Editing a minibinder against a molybdopterin-binding domain protein

The target is an oxidoreductase molybdopterin binding domain protein from Alphaproteobacteria.

Target sequence: MRLALPIAFVLTSALPLWADMPEPQGHVLLTLGGAVTETNLPARGENDGGLLEYLEVQHDGAAGFDAAMLDGLEQVEITIPYGPEDNQSDIAFSGPRLSDLLIMAGAEGKTAKPMAMDGYQSEILWDSITAHQPIVATHADGAPMGVGGYGPTMIVFPPTDDPDLAAEQSGQQVWALAYIGVE

Starting binder: QGLMAKVGFLNDLDPEATEEDVEEILRKALKYLIEYGFSEEDKDRILLIIGLWYTGKTIEEYEELKKKFEQ

All structures and binding effects described here are computed, and none has been measured.

The first variant is Q1→N/L3→F/L13→I/T58→V. In the starting binder, our first parent, Q1 lies against target Y120 and W175, L3 and L13 make backbone hydrogen bonds to target D118 and V147, and T58 sits at the rim. The variant is predicted to bind more weakly. The hydrogen bonds at these positions survive, but N1 loses Y120 and I13 stops packing against V147. Shortening one side chain and branching the other may cost reach.

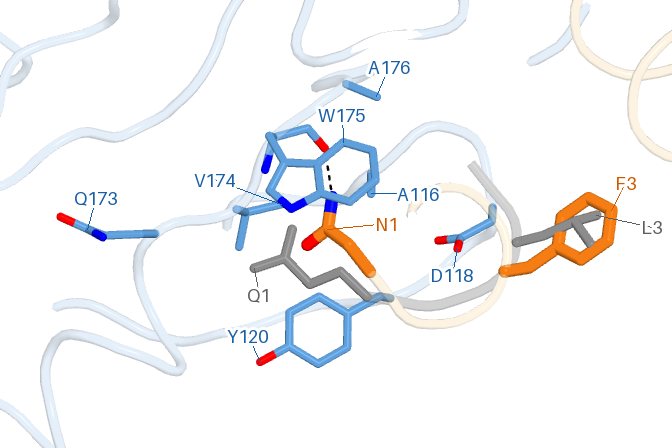
Q1→N/L3→F near target D118, Y120 and W175, with old side chains gray, new ones orange and target residues blue. Each close-up shows one of several predicted models, with close polar atoms joined by dashes; some don't hold up in repeat predictions, and the text doesn't count them.

Next is A5→G/P15→S/L52→I/I59→N. A5 rests on target W175, P15 on target P152, L52 on target G50, L51 and Y54, and I59 on that same tyrosine. The binding outlook is likely negative. G5, S15 and N59 only graze the target, and I52 loses a backbone bond to target L51. Giving up nonpolar contact in three places is a plausible cause.

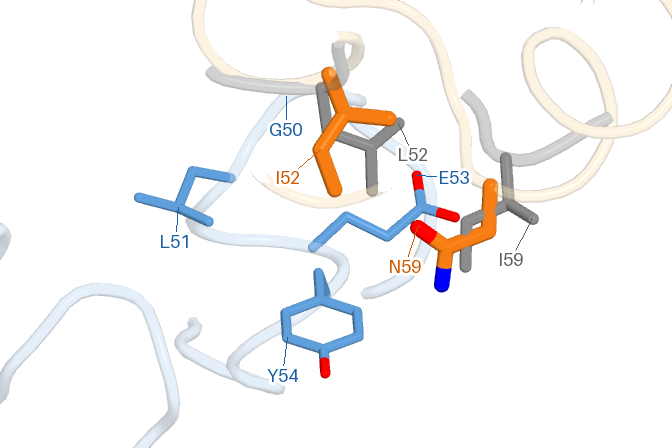
L52→I/I59→N beside target G50, L51, E53 and Y54.

Q1→T/L3→I changes the N-terminal contacts with target Y120, W175 and D118. The result is predicted to be about as tight a binder as the parent. T1 leaves W175 for target A116 while keeping Y120, and I3 retains the backbone bond to D118, which needs no particular side chain.

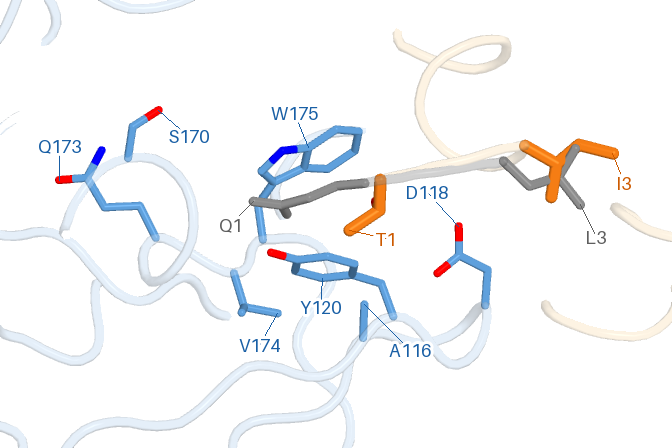
Q1→T/L3→I with target A116, D118, Y120 and W175.

In G8→D/L13→Y/L48→I/W53→Y, G8 and L13 start out backbone-bonded to target G148 and V147. L48 touches target Y54, and W53, in helix 3, sits among target H27, L29, L51, M117, V147 and P152. The predicted consequence for complex formation is a gain, and this becomes the parent. Y53 keeps most of that pocket and adds a hydrogen bond to H27, Y13 spreads over target P144, M145 and G146, D8 meets target G149, and I48 holds its contact. A polar-tipped ring may suit the histidine-lined pocket, though no single edit can take the credit.

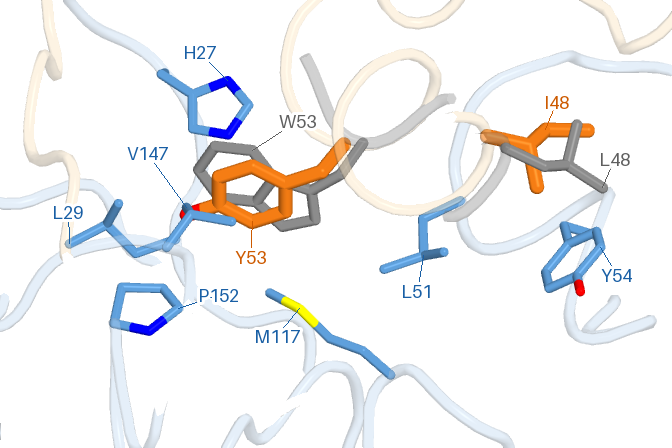
W53→Y/L48→I with target H27, L29, L51, Y54, M117, V147 and P152.

Q1→Y/N11→H/Y53→W/G56→Y alters the pocket tyrosine, Q1 at target W175, N11, which bonds to the backbone of target G146 through G148, and G56, which bonds to target G50. Predicted binding is far weaker, and the binder cannot be placed reliably. Tryptophan was accommodated at the start, so I suspect the other edits, perhaps a bulky ring replacing a closely held glycine.

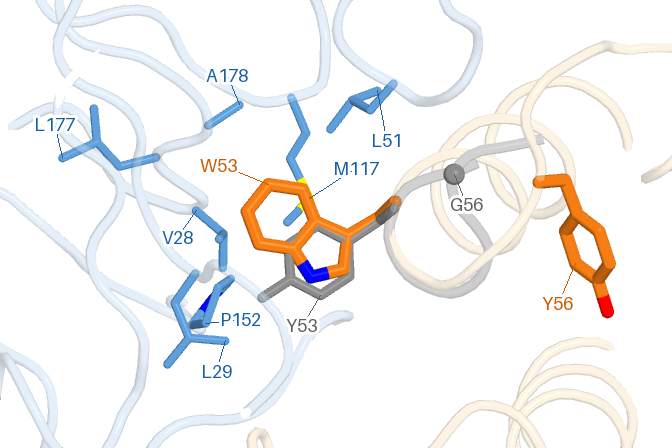
Y53→W/G56→Y near target L29, L51, M117 and P152.

Q1→H/L10→G/I48→A/K57→L involves Q1 at target W175, L10 skimming target V147 and G148, I48 on target Y54, and K57 backbone-bonded to target G50. The predicted outlook is strongly negative. Yet H1 still bonds to W175, A48 still reaches the tyrosine, and L57 keeps its bond. The contacts explain little, although trimming two hydrophobic residues could loosen the binder itself.

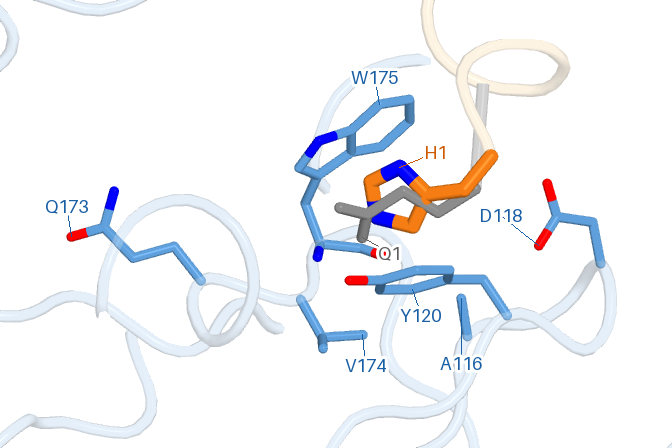
Q1→H beside target Y120, V174 and W175.

N11→F/Y53→S/K57→A/I59→D replaces the asparagine bonded to target G146, the pocket tyrosine, the lysine at target G50 and the isoleucine against target E53. This is predicted to be a much looser binder, with no dependable docking. Serine would leave the pocket largely empty, and aspartate would put like charges together at E53.

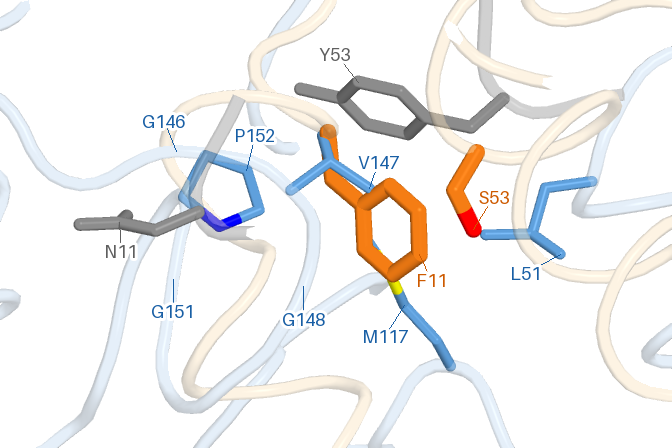
Y53→S/N11→F laid onto the earlier design's pose, with target L51, M117, G146, V147 and P152.

With Y36→Q/I50→V, binder Y36 has no lasting target contact and I50 only brushes target V147. The computed effect on binding is a loss. Neither position changes its contacts, while L3 loses its bond to target D118 and Q1 gains one. The cause may be indirect, through the packing of the binder's helices.

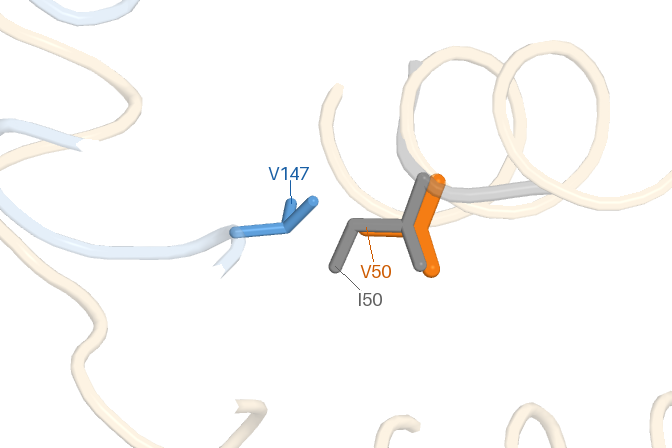
I50→V next to target V147.

Q1→H/N11→D/Y13→L/R45→K touches Q1 at target W175, N11 and Y13 along the target's P144 to G148 loop, and R45, loosely near target Y54 and D118. The variant is expected to bind more weakly than the parent. H1 and D11 lose their predecessors' hydrogen bonds, and L13 returns to target V147. Aspartate cannot donate a side-chain hydrogen bond to a backbone carbonyl as asparagine can, which may contribute.

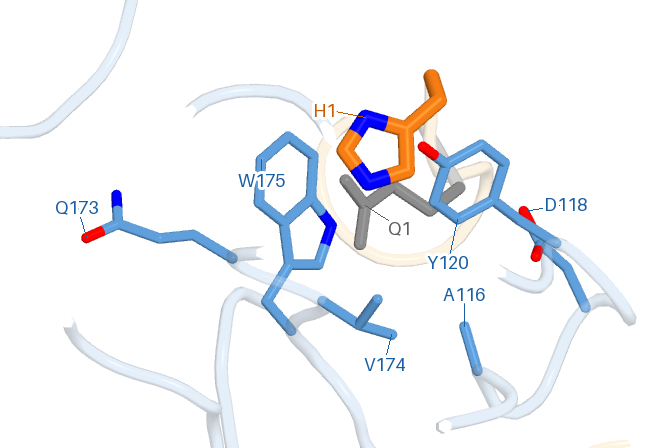
Q1→H near target D118, Y120 and W175.

In D12→S/I49→V/I50→P/Y53→F, D12 is backbone-bonded to target V147, I50 is close to it, I49 rests on target L51, Y54, M117 and D118, and Y53 fills the pocket. The predicted outlook is very poor, and no credible complex emerges. Proline could well disrupt helix 3, so this says little about the missing tyrosine hydroxyl.

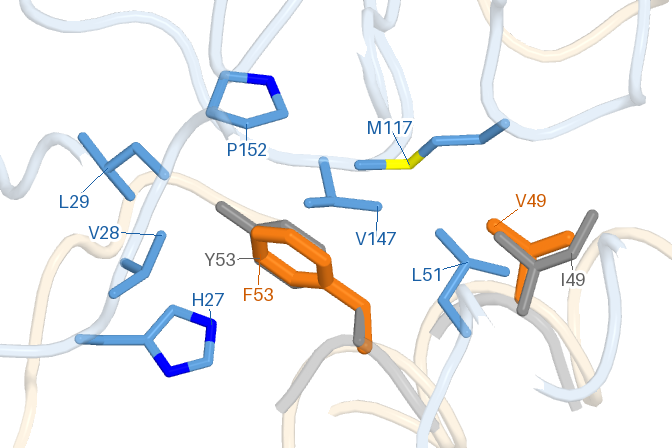
Y53→F/I49→V with target H27, L29, L51, M117, V147 and P152.

D12→E/T55→S changes that same aspartate and a threonine with no regular target contact. The modelled binder is about as tight as the parent, which stays. E12 preserves the bond to target V147, as one would expect of a main-chain interaction, and S55 just skims target G50.

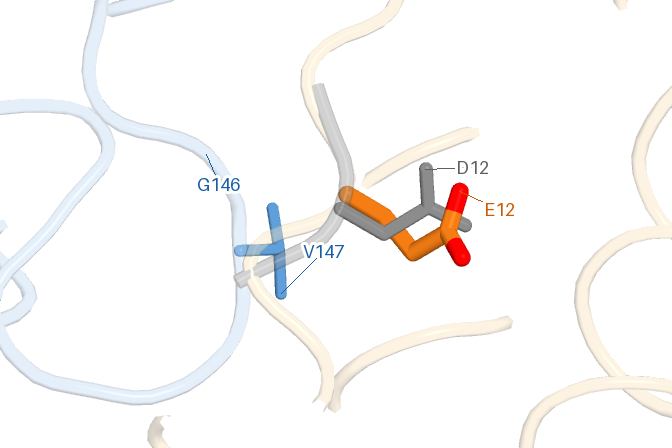
D12→E alongside target G146 and V147.

For L10→A/Y54→Q, binder L10 is lightly in touch with target V147 and G148, and binder Y54 leans on V147. The predicted consequence is a large loss. Q54 hardly reaches the target, and binder M4 and N11 lose bonds to target G149 and G146. The two larger side chains may help brace the binder against this loop.

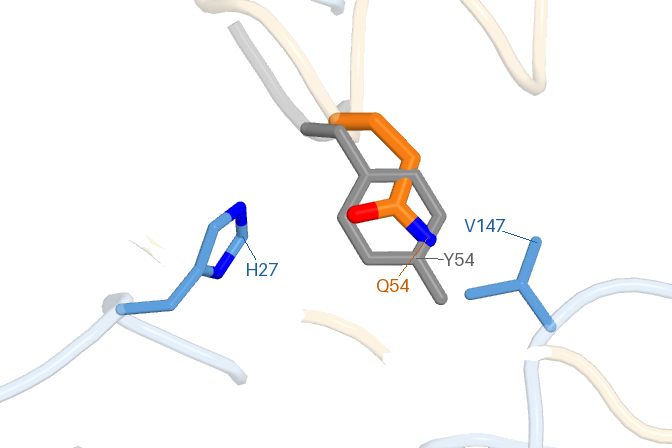
Binder Y54→Q near target H27 and V147.

Y13→N/L52→R replaces the ring over target P144 to G146 and the leucine against target G50 and Y54. Binding is predicted to be much weaker. R52 nevertheless forms a salt bridge with target E53, and N13 bonds to target V147, while binder I59 loses its hold on E53. The new polar contacts probably do not repay the lost nonpolar packing.

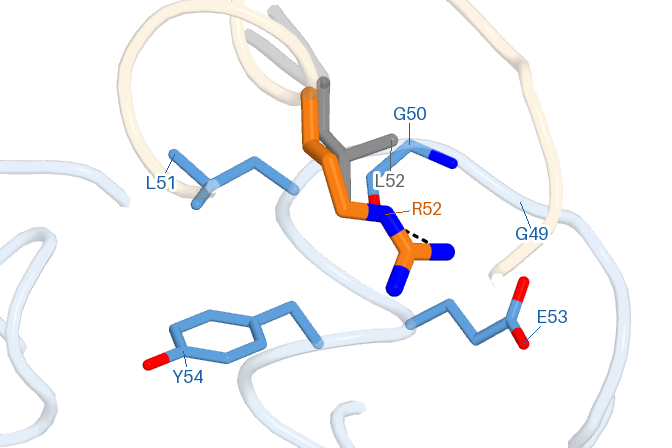
L52→R among target G49, G50, L51, E53 and Y54.

R45→M/T58→E concerns two fringe residues, R45 near target Y54 and D118, and T58 near target N47 and E53. The computed outlook is sharply negative. M45 settles against the tyrosine and E58 stays peripheral, while binder M4 loses its bond to target G149. Removing a positive charge and adding a negative one near acidic target residues is a likely liability.

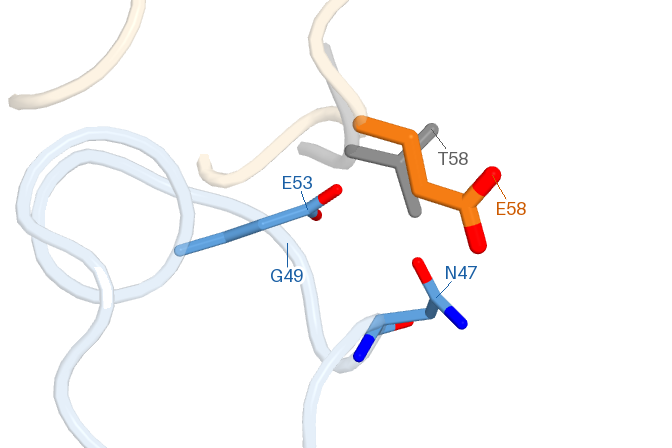
T58→E near target N47, G49 and E53.

A17→P/T55→S changes two residues that make no sustained contact with the target. This is predicted to be a tighter binder, and it becomes the parent. P17 now lies against target H27, binder P15 makes a backbone bond to H27, and Y53 bonds to the backbone of target L29. Since T55→S was part of a neutral variant earlier, proline is the likelier contributor, perhaps by stiffening the loop, but it is not tested alone.

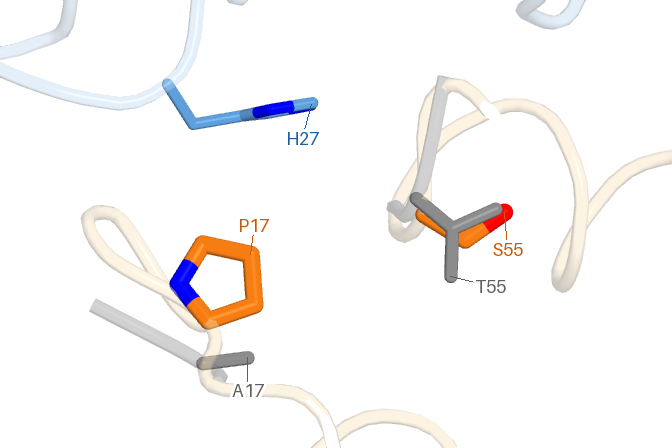
A17→P/T55→S with target H27.

In Y54→W/I59→H, binder Y54 contacts target H27 and V147, and I59 contacts target E53 and Y54. The predicted effect on complex formation is a loss. W54 keeps both partners, whereas H59 shifts to target N47 and hydrogen-bonds to E53. Both H59 and binder I49 are now off the target's tyrosine, which may be the cost.

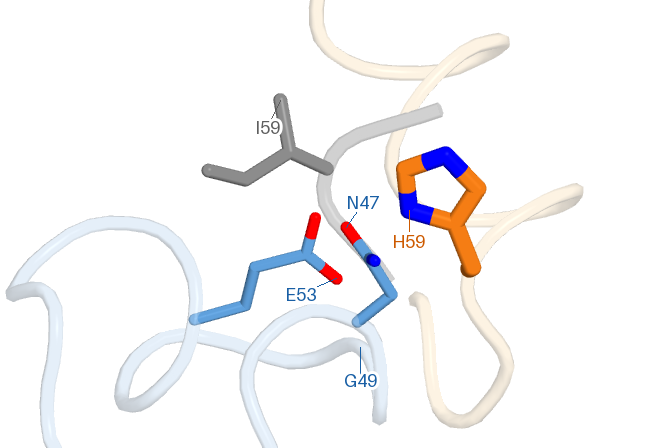
I59→H near target N47, G49 and E53, with the old binder laid onto the new pose.

M4→S/V7→N/I49→M/Y53→T alters M4 on target A176, V7 near target G148, I49 on target L51 and M117, and the pocket tyrosine. The variant is expected to bind far more weakly, and its position on the target is uncertain. Threonine is probably too small for the pocket, though three other edits share the blame.

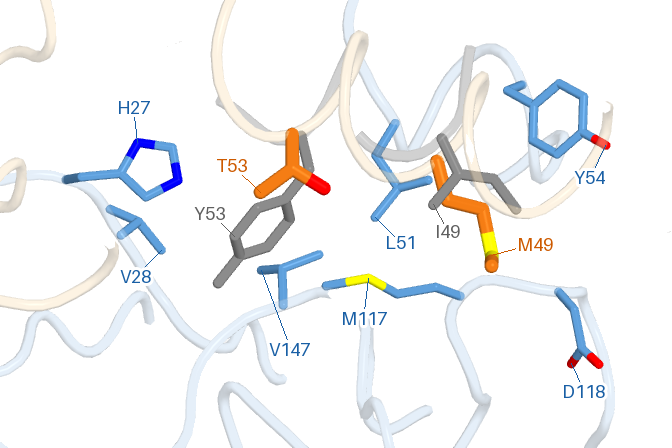
Y53→T/I49→M with target H27, L51, Y54, M117, D118 and V147.

Y53→I/Y54→R replaces the binder's adjacent tyrosines, both in contact with target H27 and V147. The predicted outlook is heavily negative, with no trustworthy bound arrangement. Losing both rings presumably dismantles the centre of the interface, and arginine puts a charge beside a nonpolar valine.

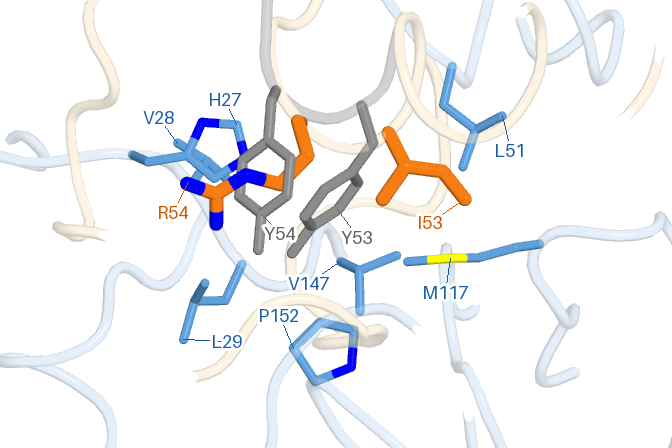
Y53→I/Y54→R laid onto the earlier design's pose, with target H27, L29, L51, M117, V147 and P152.

The best design carries G8→D/L13→Y/A17→P/L48→I/W53→Y/T55→S. It is predicted to bind far better than the start, with a confidently modelled interface.

Final binder: QGLMAKVDFLNDYDPEPTEEDVEEILRKALKYLIEYGFSEEDKDRILIIIGLYYSGKTIEEYEELKKKFEQ

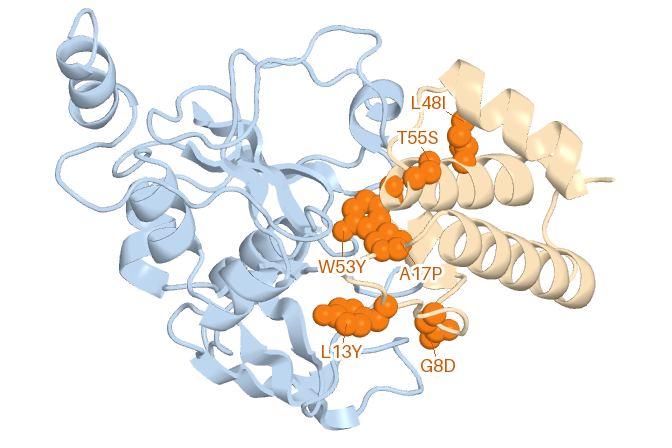
The final complex, with the target pale blue, the binder pale orange and side chains that differ from the start as orange spheres.

The predictions favor an aromatic residue at binder position 53, tyrosine in the best design, filling the pocket of target H27, L29, L51, M117, V147 and P152. Around it they favor tyrosine at 54 and aliphatic side chains at 48, 49, 52 and 59, which together cover the target's Y54. Along the target's P144 to G149 loop, they favor a hydrogen-bonding asparagine at 11 and a tyrosine at 13, with proline at 17 against target H27. The binder's N-terminus rests on target W175 and D118 and tolerates some change, as do positions 12 and 55.

The models argue against small residues at 53, polar replacements for the nonpolar contacts, proline within helix 3, added negative charge near target E53, and trimming hydrophobic residues that seem to do little at the interface. Every variant combines edits, so each single-position preference remains an inference.